# Mutating an antibody Fv against ribosomal protein bL17

The target is large ribosomal subunit protein bL17 from Thermotoga maritima. Every structure and outcome here comes from computation, not from measurement.

Target sequence: MRHRVKRHKLGRYGSHRKSLLRNLSREIVEHGSIVTTTAKAKALKTFMDKLVSKAIEAATTDDRARSVHLRRQINAVLGDRRLTNKLVDEIAKNYVGRRGGYVRVLRIGFRRGDAAEMSLVQLVEASSQEG

Starting design: VH: QVQLQESGAGLVKPSETLSLTCGVAGGSISFYFWSWIRQPPGKGLEWIGEILSGSITNYNPSLKSRVTISVDTSKSQFSLKLSSVTAADTAVYYCARMYERDDKAYTPGYWGQGTLVTVSS VL: DIQMTQSPSILSASVGDRVTITCRASQSLYDWFAWYQQKPGKAPTLVIYDASNLFSGVPSRFSGTESGTEFTLTISSLQPDDFATYYCQQYFSSPWTFGQGTKLEIK

Predicted structure:
């Protein structure tokens, strides 16, 4: 007898998580920021930092085959060619030379009802200092 | 330092739309959090709403049906529109930028000087 | 909406006095709380953020404390520049709300 429950749970969990992170990532690429629960925001920061890092490599490598490969990997994540191209051709260029920390999480209070802590997830200004 | 300056008509007729702009110097308008707050003469402060990162809006539920806050990045300005005004909307209107530190956004820390808007025939 | 109730509404005091102003929230805020000072004809200025942290440039005679849902602003030795109206404000949950104000007057 197969362990159908284990394989099914892993597949469904992975599929739902990928769909959630895809939708949230599209919002950040489109608008630069989103508001979500702090738990989702922390997961999204880790995910987006890796995605932006990949986009920076795609934008800066001299190896055109490597660049095309990375762009396809990013598109597999975002599922949107326009947003993939925006991330690689526009957004990533702001962070060339930066070593991580492309996305920040900023706590902004608590939602009414369930008192869930809410955070802004935002692309960092690459060269700005604020007091 | 960030500097903010309110501008717009100081007199608005009842049932018309109150329209103000806030000019911003010393900071990126599309990155930070921007607010409108008002104070009726001799009274306390009321938060109207905010715009985060140039696109995400959050409005006081008591005003939500009448409020629009928007950004014009080319002019480094953000604006308030409040429709269908009455005498109760007479107040000093302030624009402000949210204070941030570390991983937390705080309350408005940088304020404009305020502009009085009177709603009268 | 979170209600913020200040006391007293008016406080008369002399230069050199130690004064306290109290703000009670209708629920727990943890440290998502601020104090503002407003002088006549001017915009409010931030004094205390996160219940107890002095904002940049604020004199050390100002301090803030929290106990449960009560927040206290203390001025240890009142100076002439401190006569103003003081507002508390919560930023725990939208809509962001202010207390009704405490006017600190010269005796």
């Amino acid at each position: 007898m197969r362990h159908r429950v284990k394989r099914h749970k892993l597949g469904r969990y992975g599929s739902h998580r990928k769909s959630l992170l895809r939708n949230l990532s599209r919002e950040i690429v489109e608008h630069g920021s989103i508001v979500t629960t702090t738990a989702k925001a922390k997961a999204l920061k880790t995910f987006m930092d890796k995605l932006v890092s990949k986009a920076i490599e795609a934008a800066t490598t001299d190896d055109r085959a490597r660049s095309v490969h990375l762009r396809r990997q990013i598109n597999a994540v975002l599922g949107d060619r326009r947003l993939t191209n925006k991330l690689v051709d526009e957004i990533a260029k702001n962070y060339v030379g930066r070593r991580g920390g492309y996305v920040r999480v900023l706590r902004i209070g608590f939602r009414r009802g369930d008192a869930a802590e809410m955070s802004l997830v935002q692309l960092v200004e690459a060269s700005s200092q604020e007091g | 330092q960030v500097q903010l300056q309110e501008s717009g008509a100081g007199l608005v007729k009842p049932s018309e739309t109150l329209s103000l702009t806030c000019g911003v110097a010393g900071g990126s308008i599309s990155f930070y959090f921007w607010s409108w707050i008002r104070q009726p003469p001799g009274k306390g402060l009321e938060w109207i709403g905010e715009i985060l990162s140039g696109s995400i809006t959050n409005y006081n539920p008591s005003l939500k049906s009448r409020v629009t806050i928007s950004v014009d990045t080319s002019k480094s300005q953000f604006s308030l529109k409040l429709s269908s005004v009455t005498a109760a909307d007479t107040a000093v209107y302030y624009c402000a930028r949210m204070y941030e530190r570390d991983d937390k956004a705080y309350t408005p820390g940088y304020w404009g000087q305020g502009t009085l808007v009177t709603v009268s025939s | 909406d979170i209600q913020m109730t200040q006391s007293p509404s008016i406080l008369s005091a002399s230069v050199g006095d130690r004064v306290t102003i109290t703000c009670r929230a209708s629920q727990s805020l943890y440290d998502w709380f601020a104090w503002y000072q407003q002088k006549p004809g001017k915009a409010p200025t931030l004094v205390i953020y996160d219940a107890s942290n002095l904002f940049s440039g604020v004199p050390s005679r100002f301090s803030g404390t929290e106990s449960g849902t009560e927040f206290t602003l203390t001025i240890s030795s009142l100076q002439p520049d401190d006569f103003a109206t003081y507002y508390c404000q919560q930023y725990f949950s939208s809509p962001w709300t202010f207390g009704q104000g405490t006017k600190l007057e010269i005796k």

Numbering is sequential along each chain. Binder residues carry a VH or VL label, and all others belong to the target.

The starting design sits across the target's strands. In CDR-H3, VH D103 and VH A105 hydrogen-bond backbone to backbone with R107, while salt bridges join VH D103 to R107 and VH E100 to target R104. VH F31 lies against target R104, Q122, V124 and E125, VH F33 against L106, I108 and L120, and VH I56 against S33 through V35. VL W32 covers R107 through F110, VL F92 and VL S93 hydrogen-bond to the F110 backbone, and VL D1 pairs with R112.

1. VL W32Y, in CDR-L1, ranks far lower than the starting design. Tryptophan spans four target residues, whereas the tyrosine mutant cannot be placed reliably on the target. The smaller ring may cover too little of this stretch.

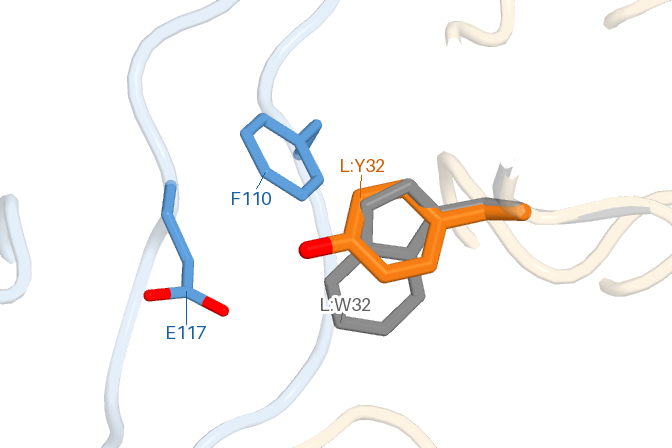
VL W32Y near target F110 and E117, with the old binder laid onto the new pose, the old side chain gray, the new one orange and the target blue. Here and below, any dashes link polar atoms that lie close in one sampled model; some don't hold up in repeat predictions, and the text doesn't count them.

2. With VH K104M, in CDR-H3, predicted binding is far weaker. The mutation removes a positive charge close to R107, which might seem helpful. However, the model finds no dependable binding position, so there are no new contacts to explain the drop.

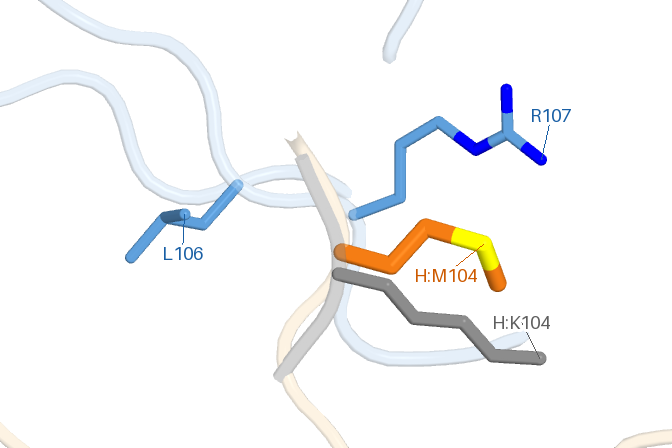
VH K104M beside target L106 and R107.

3. VL Y30R, in CDR-L1, makes the modelled interaction stronger. Tyrosine has no consistent contact, but arginine rests against F110, plausibly because its long chain and flat, charged tip suit an aromatic ring. This appears to outweigh the loss of VH F33's contacts with L106 and L120 and of VH S53's hydrogen bond to Q122. The mutation is carried forward.

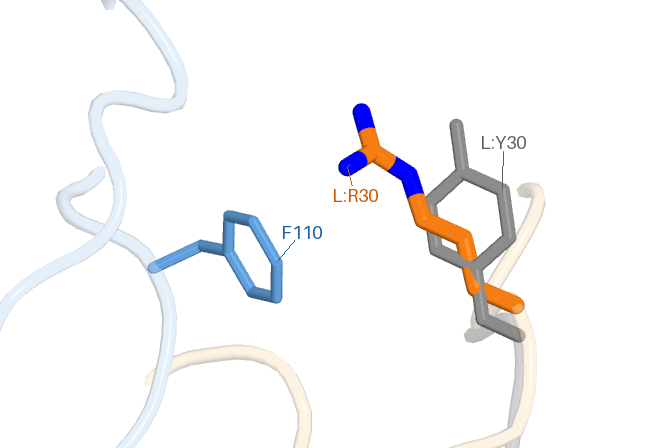
VL Y30R beside target F110.

4. VH M98L/A105I with VL F92Y is predicted to bind more tightly than the best design so far. In CDR-H3, VH I105 keeps alanine's backbone bond to R107 and extends its packing from L106 to I108 and L120, though VH E100 loses touch with L106. VH 98 has no stable contact before or after, and VL 92, in CDR-L3, holds F110 as before. Isoleucine's better coverage of the hydrophobic patch is a likely cause, but no mutant isolates it. All three mutations stay.

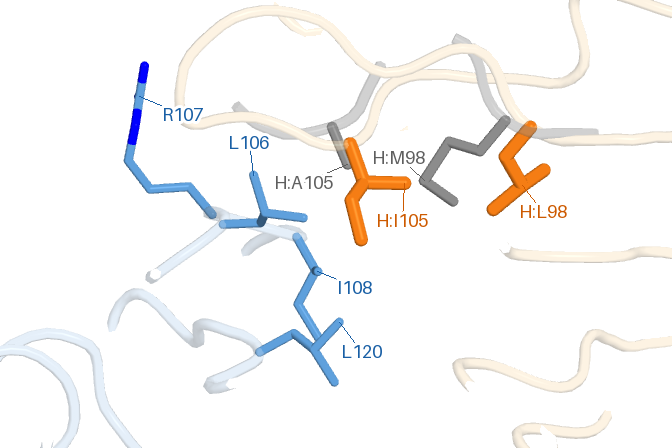
VH M98L/A105I with target L106, R107, I108 and L120.

5. VH Y32H/K104R/P108F ranks about level with the best design so far and is set aside. Arginine adds packing against R107 while keeping the like charge. VH 32, in CDR-H1, still only grazes E125, and VH 108, in CDR-H3, remains without a firm contact. Two lost contacts, VH F31 with Q122 and VH I105 with L120, may offset any gain.

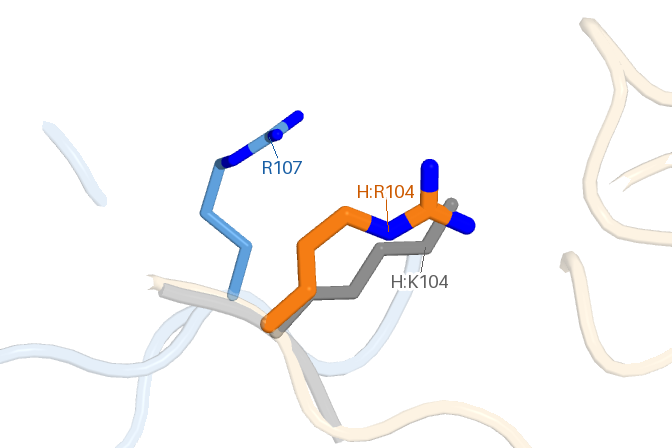
VH K104R beside target R107.

6. VH F33V/D103F with VL Y92L weakens the modelled interaction. In CDR-H1, the short valine no longer reaches L106 and L120, which VH F33 touches in the best design so far. VH F103 keeps the backbone bond to R107 but cannot form the salt bridge, while VL L92 preserves the contacts with F110. Either loss could be responsible, and new contacts elsewhere, including a hydrogen bond from VH Y32 to E130, do not appear to compensate.

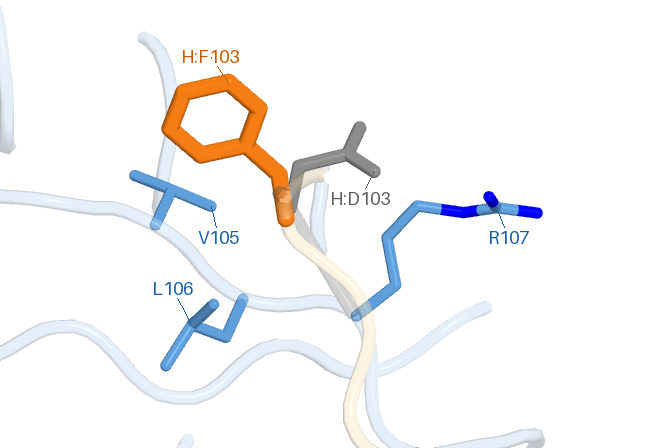
VH D103F with target V105, L106 and R107.

7. VH K104R alone leaves predicted binding essentially unchanged. Arginine again leans on R107, and VL S94 gains a backbone hydrogen bond to R112. Extra contacts do not necessarily raise a design's rank, and lysine stays.

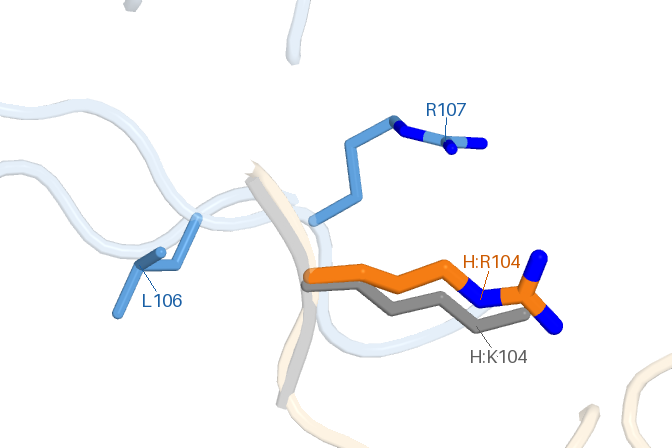
VH K104R with target L106 and R107.

8. VH K104M, now made on the best design so far, is predicted to bind more weakly. Methionine replaces the like-charge pairing with packing against R107, and VH L52 reaches I108, but VH F31 loses its hold on Q122 and V124. Methionine has now fared worse in two backgrounds, suggesting that the positive charge here is less of a liability than it looks.

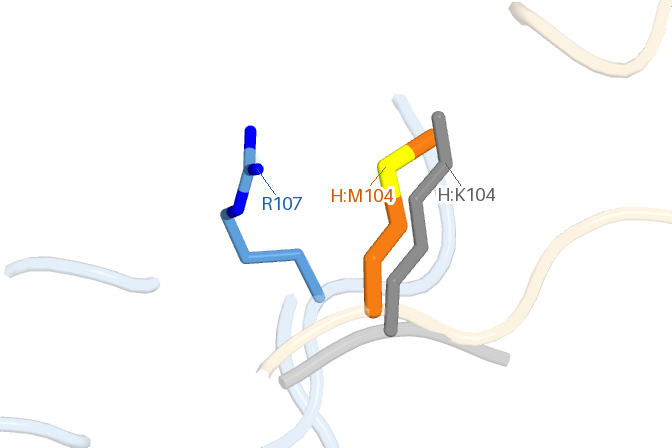
VH K104M beside target R107.

9. For VH K104R with VL Y92F/W96Y, the ranking hardly moves. Arginine adds its contact with R107, and VL F92 keeps both the backbone bond and the packing with F110. At VL 96, in CDR-L3, either ring only brushes I108. None of these mutations is kept.

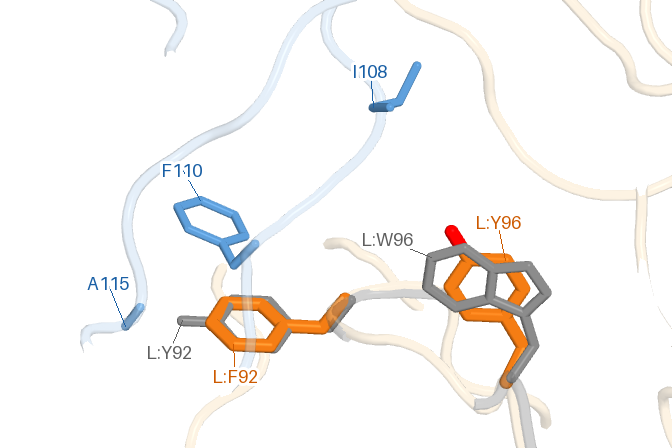
VL Y92F/W96Y with target I108, F110 and A115.

10. VH D103N/K104R with VL Y92F gives much the same predicted binding and is not adopted. Asparagine gives up the salt bridge to R107 but retains the backbone bond, arginine lies against R107, and VL 92 keeps its contacts. The salt bridge therefore seems dispensable, at least in this combination.

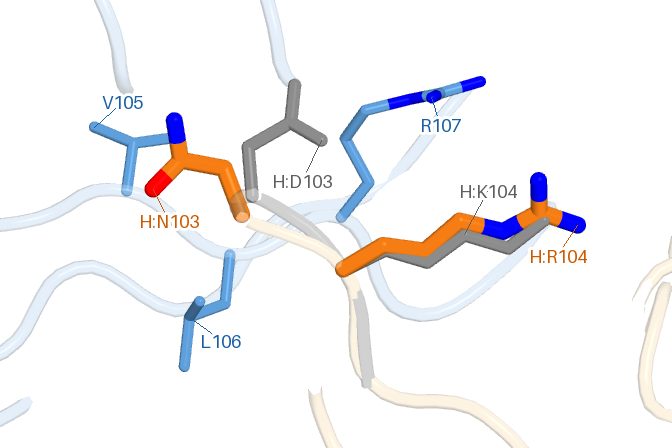
VH D103N/K104R with target V105, L106 and R107.

11. VL Y92W ranks about the same, so tyrosine remains. The larger ring makes the same contacts with F110. Elsewhere, VL R30 and VL S93 let go of F110, VH I105 loses L120, and VH Q1 picks up G131. Added bulk at VL 92 appears to bring no net benefit.

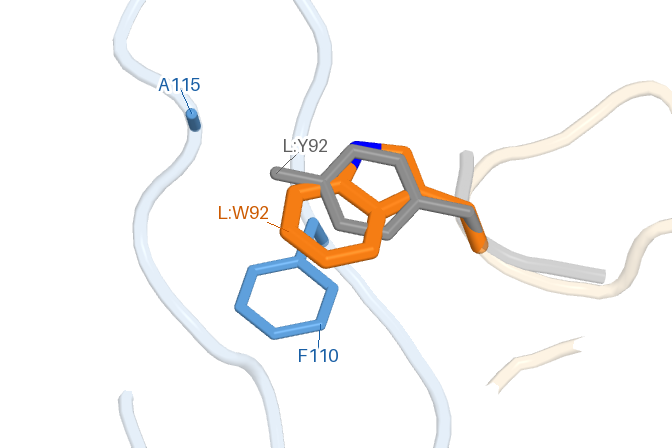
VL Y92W beside target F110 and A115.

12. VH Y32H/G54S/K104R ranks slightly higher than the best design so far. Arginine adds packing against R107, but neither VH H32 nor VH S54, in CDR-H2, touches the target consistently. VH F31 loses its backbone bond to Q122, and VH I105 loses L120. Since VH K104R alone is neutral, the contacts do not explain this small gain. All three mutations are carried forward.

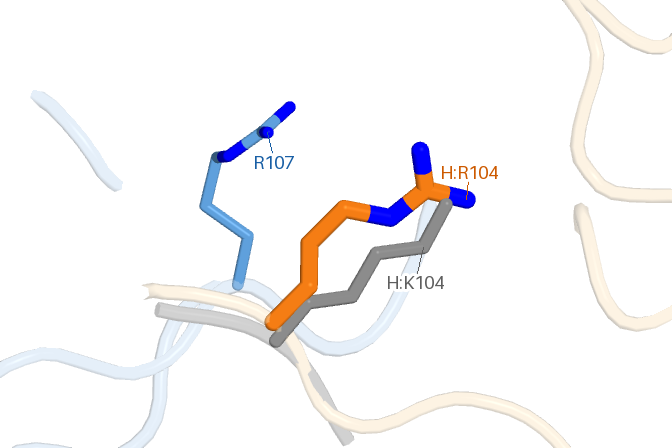
VH K104R next to target R107.

13. With VL Y92F, the modelled interaction is about as strong as before. Both rings lie against F110 and keep the backbone bond, so the hydroxyl seems to contribute little. Tyrosine is retained.

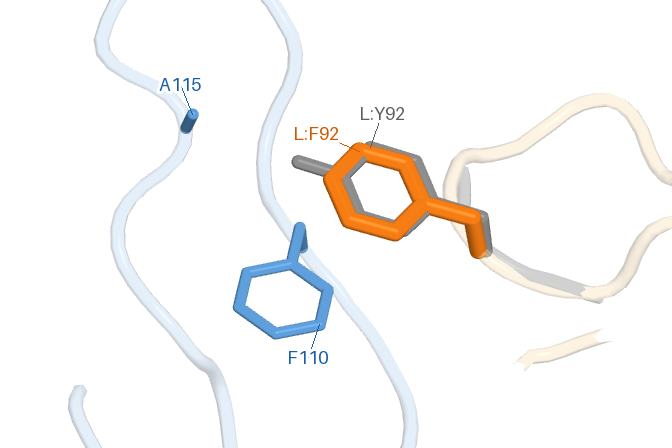
VL Y92F beside target F110 and A115.

14. VH F31H/S55T with VL W32F is predicted to bind far more weakly. VL F32 still covers G109 and F110 but loses R107 and I108. VH H31 gains a hydrogen bond to E125 while giving up V124 and a backbone bond to target R104. VH 55, in CDR-H2, only skims target H31 either way. The result for VL W32Y points to the smaller ring as a cause, although VH F31H may share the blame.

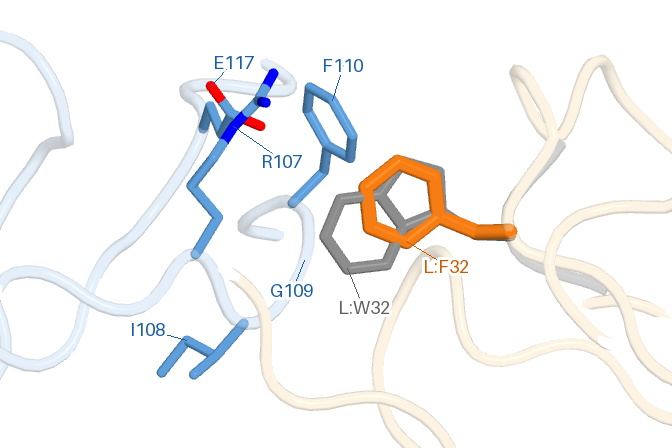
VL W32F with target R107, I108, G109, F110 and E117.

15. VH S30R, in CDR-H1, makes little difference to the ranking and is not kept. Serine has no lasting contact and arginine scarcely reaches Q122, though VH S28 regains a hydrogen bond to E125. The position is probably too peripheral to matter much.

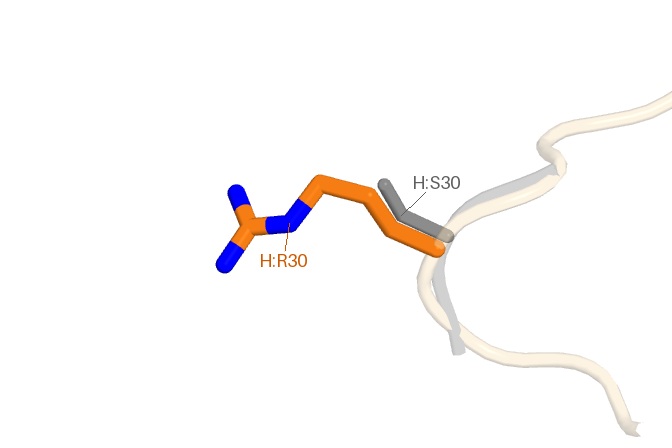
VH S30R, with no target residue near enough to draw.

The best design overall is mutant 12, which ranks far higher than the start and has a confidently predicted interface. It carries VH Y32H/G54S/M98L/K104R/A105I and VL Y30R/F92Y.

Final design: VH: QVQLQESGAGLVKPSETLSLTCGVAGGSISFHFWSWIRQPPGKGLEWIGEILSSSITNYNPSLKSRVTISVDTSKSQFSLKLSSVTAADTAVYYCARLYERDDRIYTPGYWGQGTLVTVSS VL: DIQMTQSPSILSASVGDRVTITCRASQSLRDWFAWYQQKPGKAPTLVIYDASNLFSGVPSRFSGTESGTEFTLTISSLQPDDFATYYCQQYYSSPWTFGQGTKLEIK

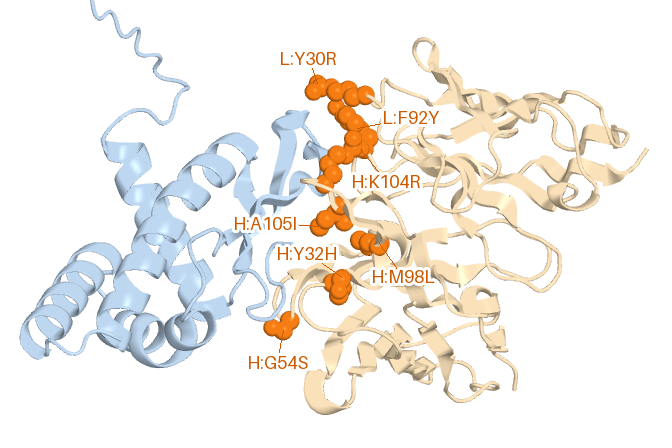
The final complex, with the target pale blue, the binder pale orange and side chains that differ from the start as orange spheres.

The predictions favor a binder that follows the target strand from R104 to F110, bonding to its backbone through VH 103, VH 105 and VL 92 while covering its side chains. Around F110, they prefer tryptophan at VL 32 and arginine at VL 30, while phenylalanine, tyrosine and tryptophan serve about equally at VL 92. The patch formed by L106, I108 and L120 appears to suit substantial hydrophobic residues, VH F33 and VH I105, though that evidence comes from combined mutations. VH 104 does best with lysine or arginine, despite nearby R107. VH I56 and the salt bridges from VH E100 and VL D1 persist but are untested.

The predictions argue against smaller rings at VL 32 and methionine at VH 104 and, less certainly, against replacing the phenylalanines at VH 31 and VH 33.